Side-chain swaps in a nanobody against a Mannheimia DUF5374 protein

The surface covered by the nanobody combined a largely hydrophobic helical face with a neighbouring strand and loop. It belonged to the target, a DUF5374 domain-containing protein from Mannheimia, possibly represented here by a single domain. Nothing was measured experimentally; all structures and binding effects were computational predictions.

Target sequence: MLGNLGANRHLLLGTIQAVMILENQLALKLAGLDCESSITQNQIRYQIQCPGNRLTIRFPLGKIELNND

Starting nanobody: EVQLVESGGGLVQPGGSLRLSCAASGRIFGIGLIGWYRQAPGKGRELVAGIFTFSGRLGYADSVKGRFTISRDNAKNTLYLQMNSLRPEDTAVYYCAFIPIGFTVDDSDGYAYWGQGTLVTVSS

This is the structural model for those sequences.
Amino acid sequence: MLGNLGANRHLLLGTIQAVMILENQLALKLAGLDCESSITQNQIRYQIQCPGNRLTIRFPLGKIELNND
Amino acid sequence: EVQLVESGGGLVQPGGSLRLSCAASGRIFGIGLIGWYRQAPGKGRELVAGIFTFSGRLGYADSVKGRFTISRDNAKNTLYLQMNSLRPEDTAVYYCAFIPIGFTVDDSDGYAYWGQGTLVTVSS
């Protein structure tokens, strides 16, 4: 039950950064620009896919996705 | 379940203004995008203006910057789009939407909630 606080912090920070990256990619799409394919931030590599009405960000500890279908 | 209901559409001359409203019937949980999309006849649906709910930042399509303003009233659970200096190109059905971010941890897919749409016609 009492987990590794360091691992929980890494998951939380990685996920917060993913959400901020997702918002930035949406802002690029609003400006009529293509999504970036990958971003490294704080030693975490985020892979970004923006096909059609979907935006997916994958990183070692997880995945987030926004889908307006 | 949340339902979104748009109002405020109508016929207006070029250069005119309209204010769209979107009332939500229930509480929207999670982070994501709350915004306005539009769809002109024969075209795809496009994002016009949005609030990125995690950061609170506002975003606008280049075609509407300086003319449209998105805002919300949390007490009334209502989203607004103030549209000024309207052009014939702005003619479309306008939809409000909430598109949550899905996370692997809770197996959410981030399915969007859409209103029924409100028609805006800009014509002489």

Numbering ran sequentially along each chain, without an antibody scheme. Every swap was in the binder, and each mutant was built on and compared with the incumbent, the best design so far.

The first mutant combined I34M in CDR1 with R57K in CDR2. I34 had no steady target contact, while R57 hydrogen-bonded to target N24. The pair made a predicted binder about equivalent to the starting design, which stayed. M34 remained out of contact and K57 only grazed N24, suggesting that the hydrogen bond was dispensable.

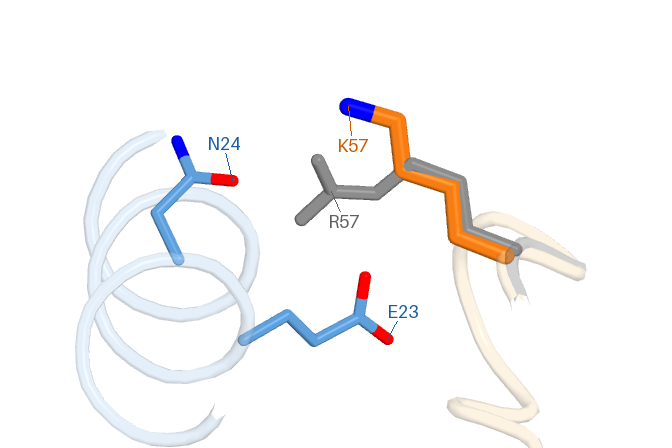
R57K beside target E23 and N24, with the old side chain gray, the new one orange and target residues blue. In every panel, a dashed line is a polar contact in that particular model; the text goes by what most predictions agree on, which may be fewer bonds.

P100V replaced a CDR3 proline that brushed target E65 and L66. The predicted interaction was essentially unaffected, and the swap was not kept. Valine made no steady contact, so the position seemed peripheral.

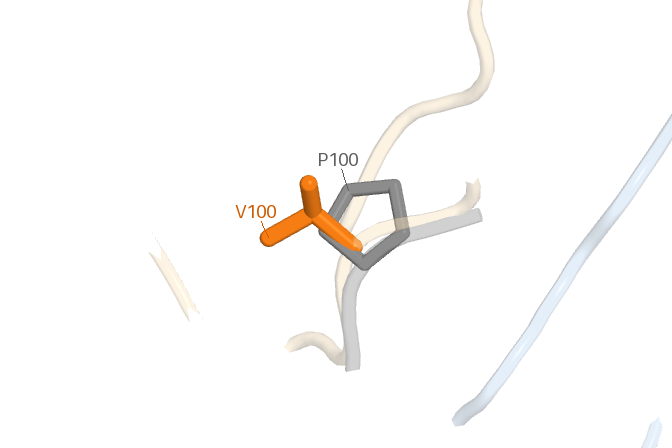
P100V, with no target residue close enough to draw.

F52Y, F54I and R57S in CDR2 came with D109R in CDR3. F52 had rested on target E23, L26 and A27, and F54 on V19 and M20, with a backbone hydrogen bond to E23. R57 had bonded to target N24, and D109 lay near the like-charged E65. Modelling suggested much looser binding, and the mutant was dropped. It could not be placed reliably; altering both helix-facing rings was a plausible but unisolated cause.

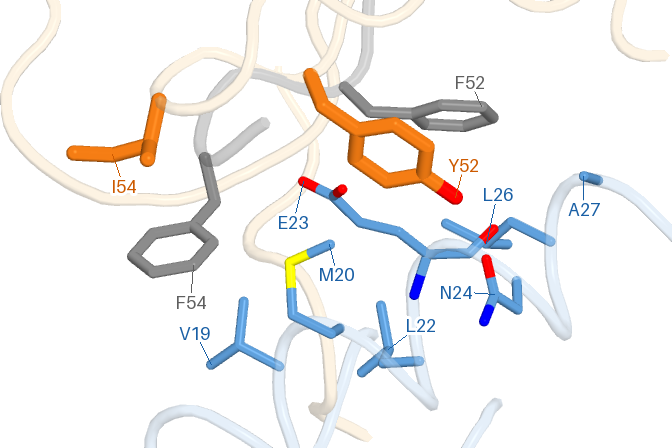
F52Y and F54I laid onto the incumbent's pose, with target V19, M20, L22, E23, N24, L26 and A27.

I31T changed a CDR1 residue that leaned on target V19. The mutant was predicted to bind about as well as the incumbent and was not kept. The smaller, more polar threonine hardly reached V19, so that contact probably contributed little.

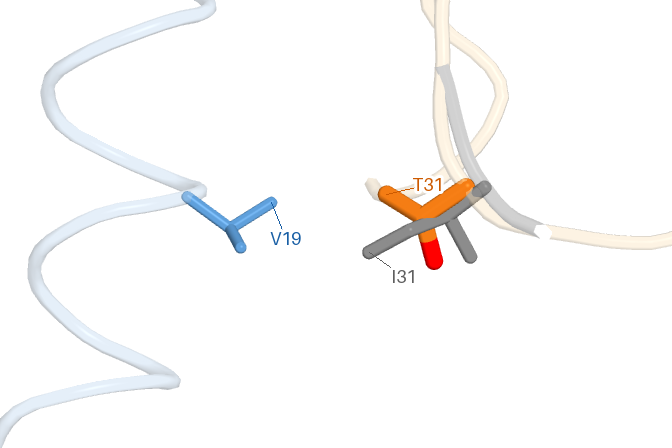
I31T beside target V19.

R57W was paired with G102D in CDR3. R57 had bonded to target N24, and G102 shared a backbone hydrogen bond with target E65. The predicted interaction suffered badly, and the incumbent stayed. W57 lay against target E23, while binder F52 lost A27 and F54 lost M20 and its E23 bond. D102 kept the backbone bond but placed a negative charge near E65. Either repulsion or displacement of CDR2 could have been responsible.

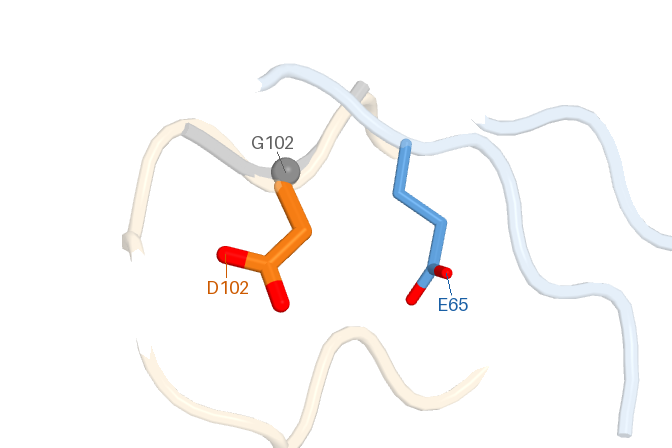
G102D beside target E65.

I99L, P100V, G110S and A112S all fell in CDR3. I99 had sat against target L66 and N68, P100 had brushed E65 and L66, A112 had brushed N67 and N68, and G110 had no steady contact. The modelled complex indicated tighter binding, and this mutant became the incumbent. L99 and V100 kept their predecessors' partners, while S110 lightly met target E65 and N67, and S112 reached N67 through D69. Small hydroxyl groups may have suited this polar stretch, but such light contacts explained little, and no single swap could be credited.

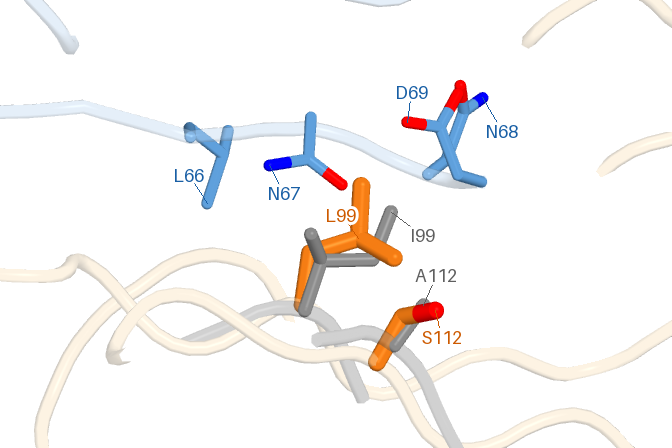
I99L and A112S with target L66, N67, N68 and D69.

F54L, S55K, G102R and S110A came next. In this incumbent, F54 covered target I16, V19 and M20, S55 touched M20, and both hydrogen-bonded to E23. G102 bonded to the target's E65 backbone, and S110 skimmed E65 and N67. The result was a far poorer predicted binder and was discarded. L54 retained only V19, and K55 had no steady contact. R102 kept the backbone bond, A110 met target N67, and binder S112 gained N68. The weakened hold on the helix seemed the likeliest cause.

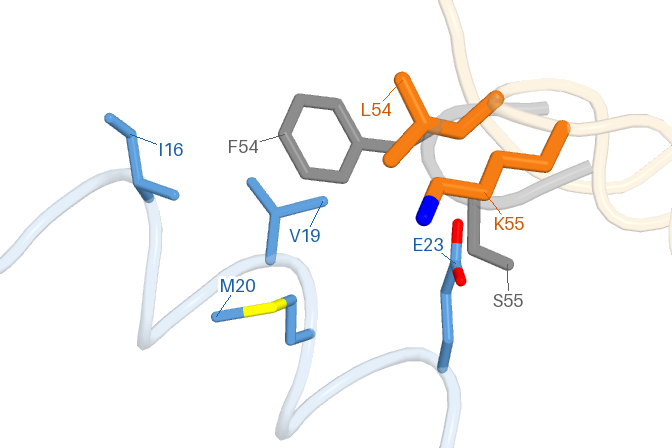
F54L and S55K with target I16, V19, M20 and E23.

T53K and F54R in CDR2 were combined with T104Y and S112N in CDR3. F54 had covered the same helical patch, while T53, T104 and S112 only grazed target E23, K63 and the N67–D69 stretch, respectively. The computed interaction suffered severely, and the incumbent stayed. No dependable binding arrangement emerged. A charged arginine would suit that hydrophobic patch poorly, though the other swaps could also have contributed.

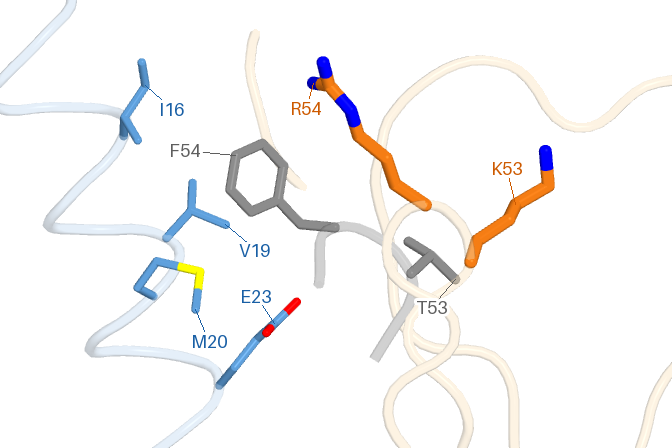
F54R and T53K laid onto the incumbent's pose, with target I16, V19, M20 and E23.

L33V shortened a CDR1 side chain resting on target L26, and G102P replaced the glycine bonded to target E65. Modelling pointed to much looser binding, and neither was kept. V33 only skimmed target L26 and L66. P102 grazed I64 and lost the E65 bond, as expected of a residue without an amide hydrogen. Binder Y37 gained target N68, but S55 lost M20, R57 lost a salt bridge to E23, and F103 lost V19, suggesting a wider shift.

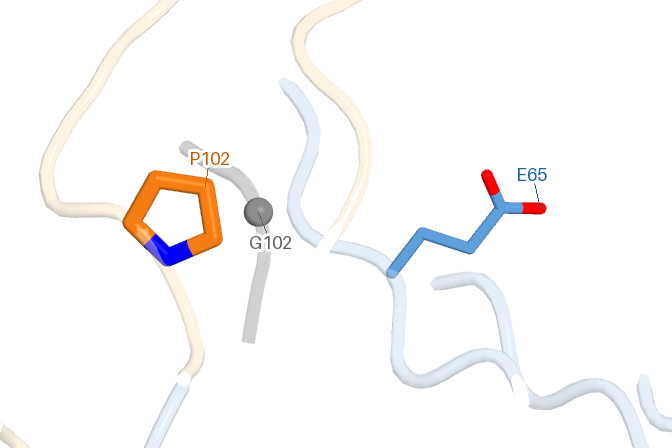
G102P beside target E65.

L99F enlarged the residue lying against target L66 and N68. It made a poorer predicted binder and was set aside. The ring kept both partners; binder I101 gained target L66 and S110 bonded to the E65 backbone, while framework D62 lost a backbone bond to target L30. A rigid ring may have nudged the binder, but the contacts did not clearly explain the decline.

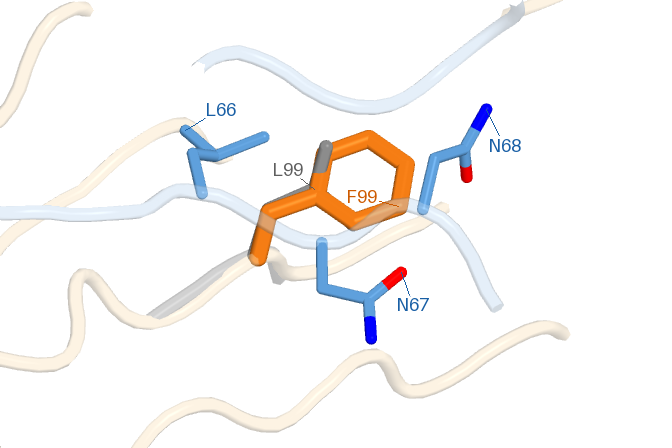
L99F with target L66, N67 and N68.

L99W, G102R, T104I and S112N replaced residues that respectively contacted target L66 and N68, bonded to E65, brushed K63, and brushed N67 through D69. The predicted interaction suffered greatly, and the mutant was dropped. Yet W99 added target N67 and a hydrogen bond to N68, R102 kept its bond, I104 gained packing and a backbone bond with K63, and N112 bonded to the N67 backbone. Binder S55 lost target M20 and D62 lost L30, so the added bulk may have cost fit along the helix.

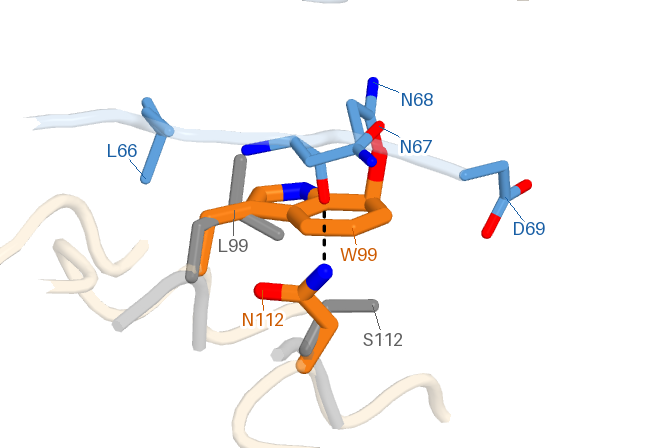
L99W and S112N with target L66, N67, N68 and D69.

G102M and V105Y changed the glycine bonded to target E65 and a CDR3 valine that grazed K63. The model suggested looser binding, and the incumbent stayed. M102 preserved the backbone bond, and Y105 found no steady partner. The contacts offered little explanation, although the loop may have needed glycine's flexibility.

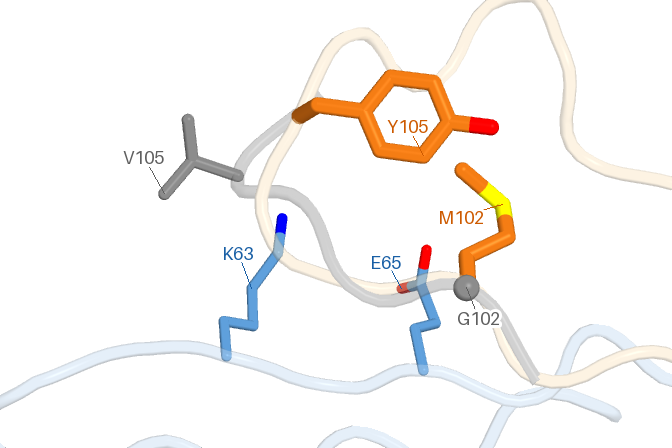
G102M and V105Y with target K63 and E65.

F54L was then tried alone, replacing the ring over target I16, V19 and M20. It gave a poorer predicted binder and was not kept. Leucine retained V19, M20 and the backbone bond to E23 but lost I16, suggesting that the ring's reach mattered as well as its hydrophobicity.

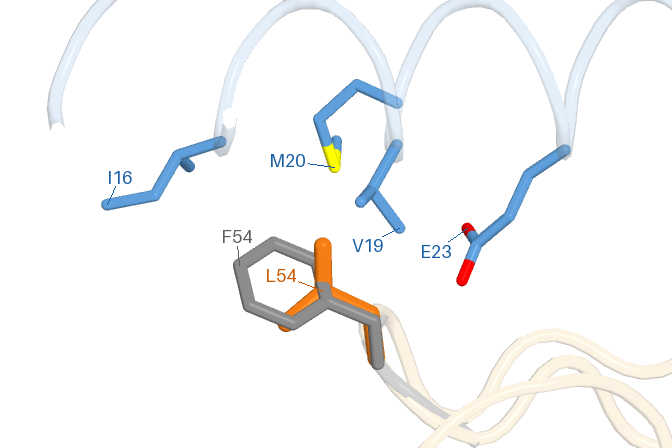
F54L with target I16, V19, M20 and E23.

L99P replaced the leucine against target L66 and N68. The modelled interaction suffered heavily, and the swap was dropped. The binder's position became uncertain, perhaps because proline distorted the base of CDR3.

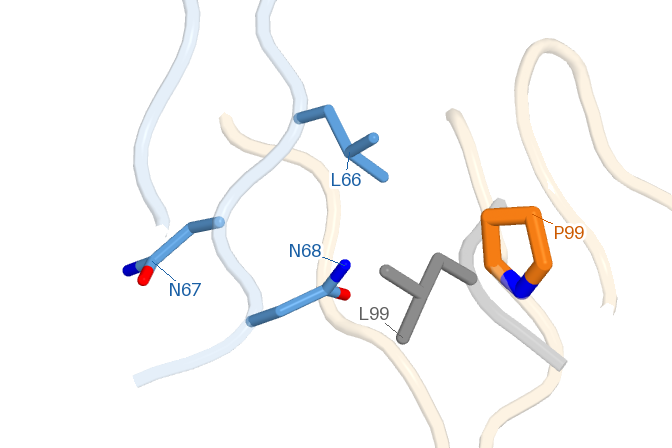
L99P with target L66, N67 and N68.

L99N put a short amide against the same target L66 and N68. The computed complex indicated much looser binding, and leucine stayed. N99 touched L66 and hydrogen-bonded to N68, while binder Y37 gained N68 and S112 bonded to the N67 backbone. However, G102 lost its bond to target E65, F103 lost V19 and S55 lost M20. The shorter polar side chain may have supported the loop poorly.

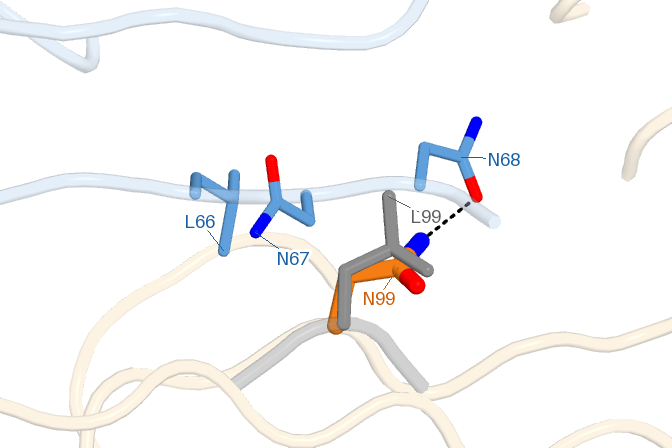
L99N with target L66, N67 and N68.

L99R was paired with T104D, replacing the leucine on target L66 and N68 and the threonine that grazed K63. The pair made a better predicted binder, which became the incumbent. R99 kept L66 and hydrogen-bonded to the backbones of target N53 and N67, while D104 still only grazed K63. Binder S110 settled against N67 and bonded to the E65 and N67 backbones, although W114 lost its packing with N68. Arginine's flexible hydrocarbon stem and polar tip plausibly suited this mixed site, but its effect was not separated from that of T104D.

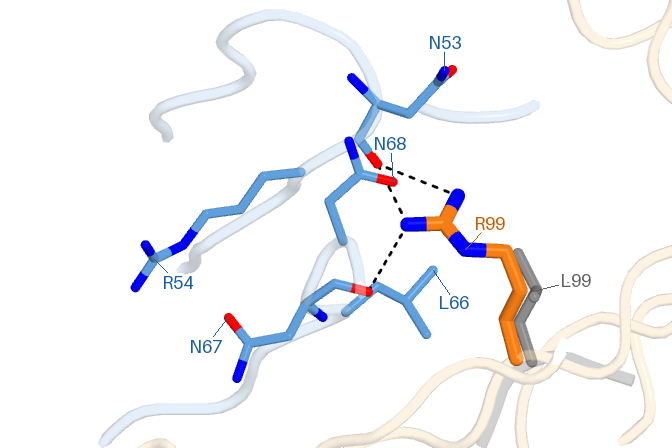
L99R with target N53, R54, L66, N67 and N68.

D107G removed a CDR3 aspartate that formed salt bridges with target R54 and K63 but also pressed against the like-charged E65. The predicted interaction benefited, and the mutant became the incumbent. G107 made no steady contact, and binder F52 regained target A27. Relief of repulsion or loop strain may have outweighed the lost salt bridges.

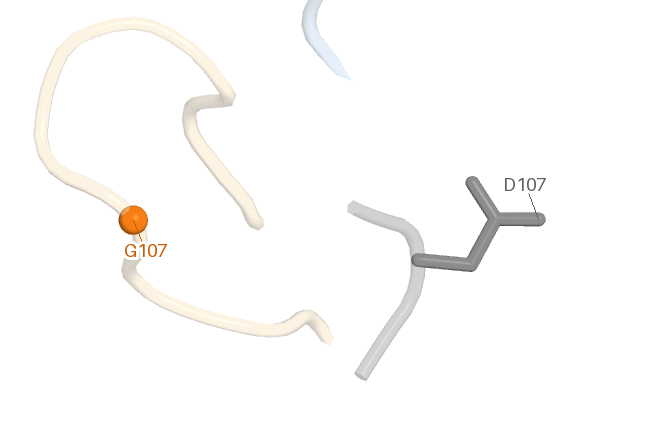
D107G, with the previous binder laid onto the new pose and no target residue close enough to draw.

F103W enlarged the CDR3 ring nestled among target T15, V19 and I64. Modelling suggested far looser binding, and phenylalanine stayed. Tryptophan touched the same residues, so the contacts did not explain the drop; the indole may have fitted poorly between helix and strand.

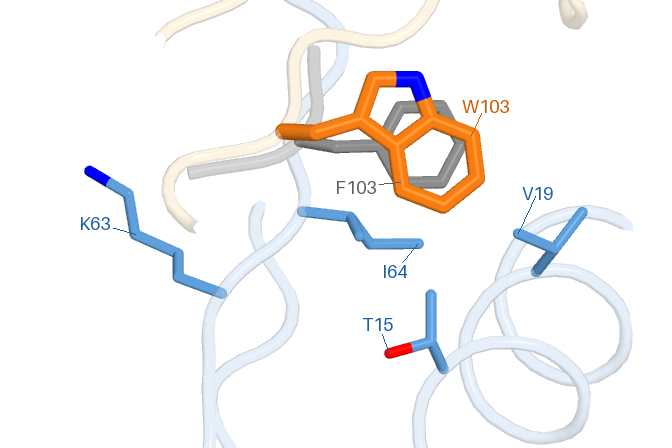
F103W with target T15, V19, K63 and I64.

The best design overall was the D107G mutant, carrying I99R, P100V, T104D, D107G, G110S and A112S relative to the start. It was predicted to bind far better than the starting nanobody, with a confidently modelled interface.

Final nanobody: EVQLVESGGGLVQPGGSLRLSCAASGRIFGIGLIGWYRQAPGKGRELVAGIFTFSGRLGYADSVKGRFTISRDNAKNTLYLQMNSLRPEDTAVYYCAFRVIGFDVDGSDSYSYWGQGTLVTVSS

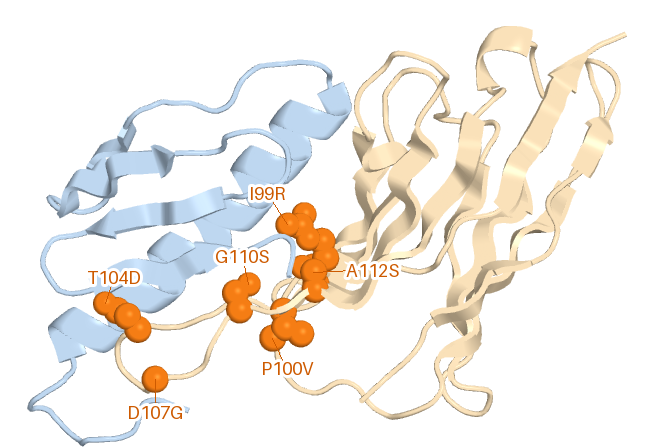
The final complex, with the target pale blue, the binder pale orange and side chains differing from the start as orange spheres.

For this target, the predictions favored hydrophobic cover on the helix and backbone hydrogen bonds along the strand and loop. Binder F54 covered target I16, V19 and M20, and F103 sat among T15, V19 and I64; phenylalanine beat the isolated alternative at each. Binder F52, L33, L47 and I101 extended that cover, and S55 hydrogen-bonded to target E23, though none was tested alone. Along the strand and loop, the favored design used G102 and D104 to pair with the backbones of target E65 and K63, a long, flexible arginine at 99 to reach N53, L66, N67 and N68, and small serines at 110 and 112 to bond to N67.

The predictions argued against tryptophan at binder 103, leucine at 54, aspartate at 107 beside target E65, and phenylalanine, proline or asparagine at 99. Every mutant replacing G102 also fared worse, though always with other swaps present. Positions 31, 34, 57 and 100 tolerated the modest changes tried, and added contacts were no guarantee of better predicted binding when others were lost along the helix.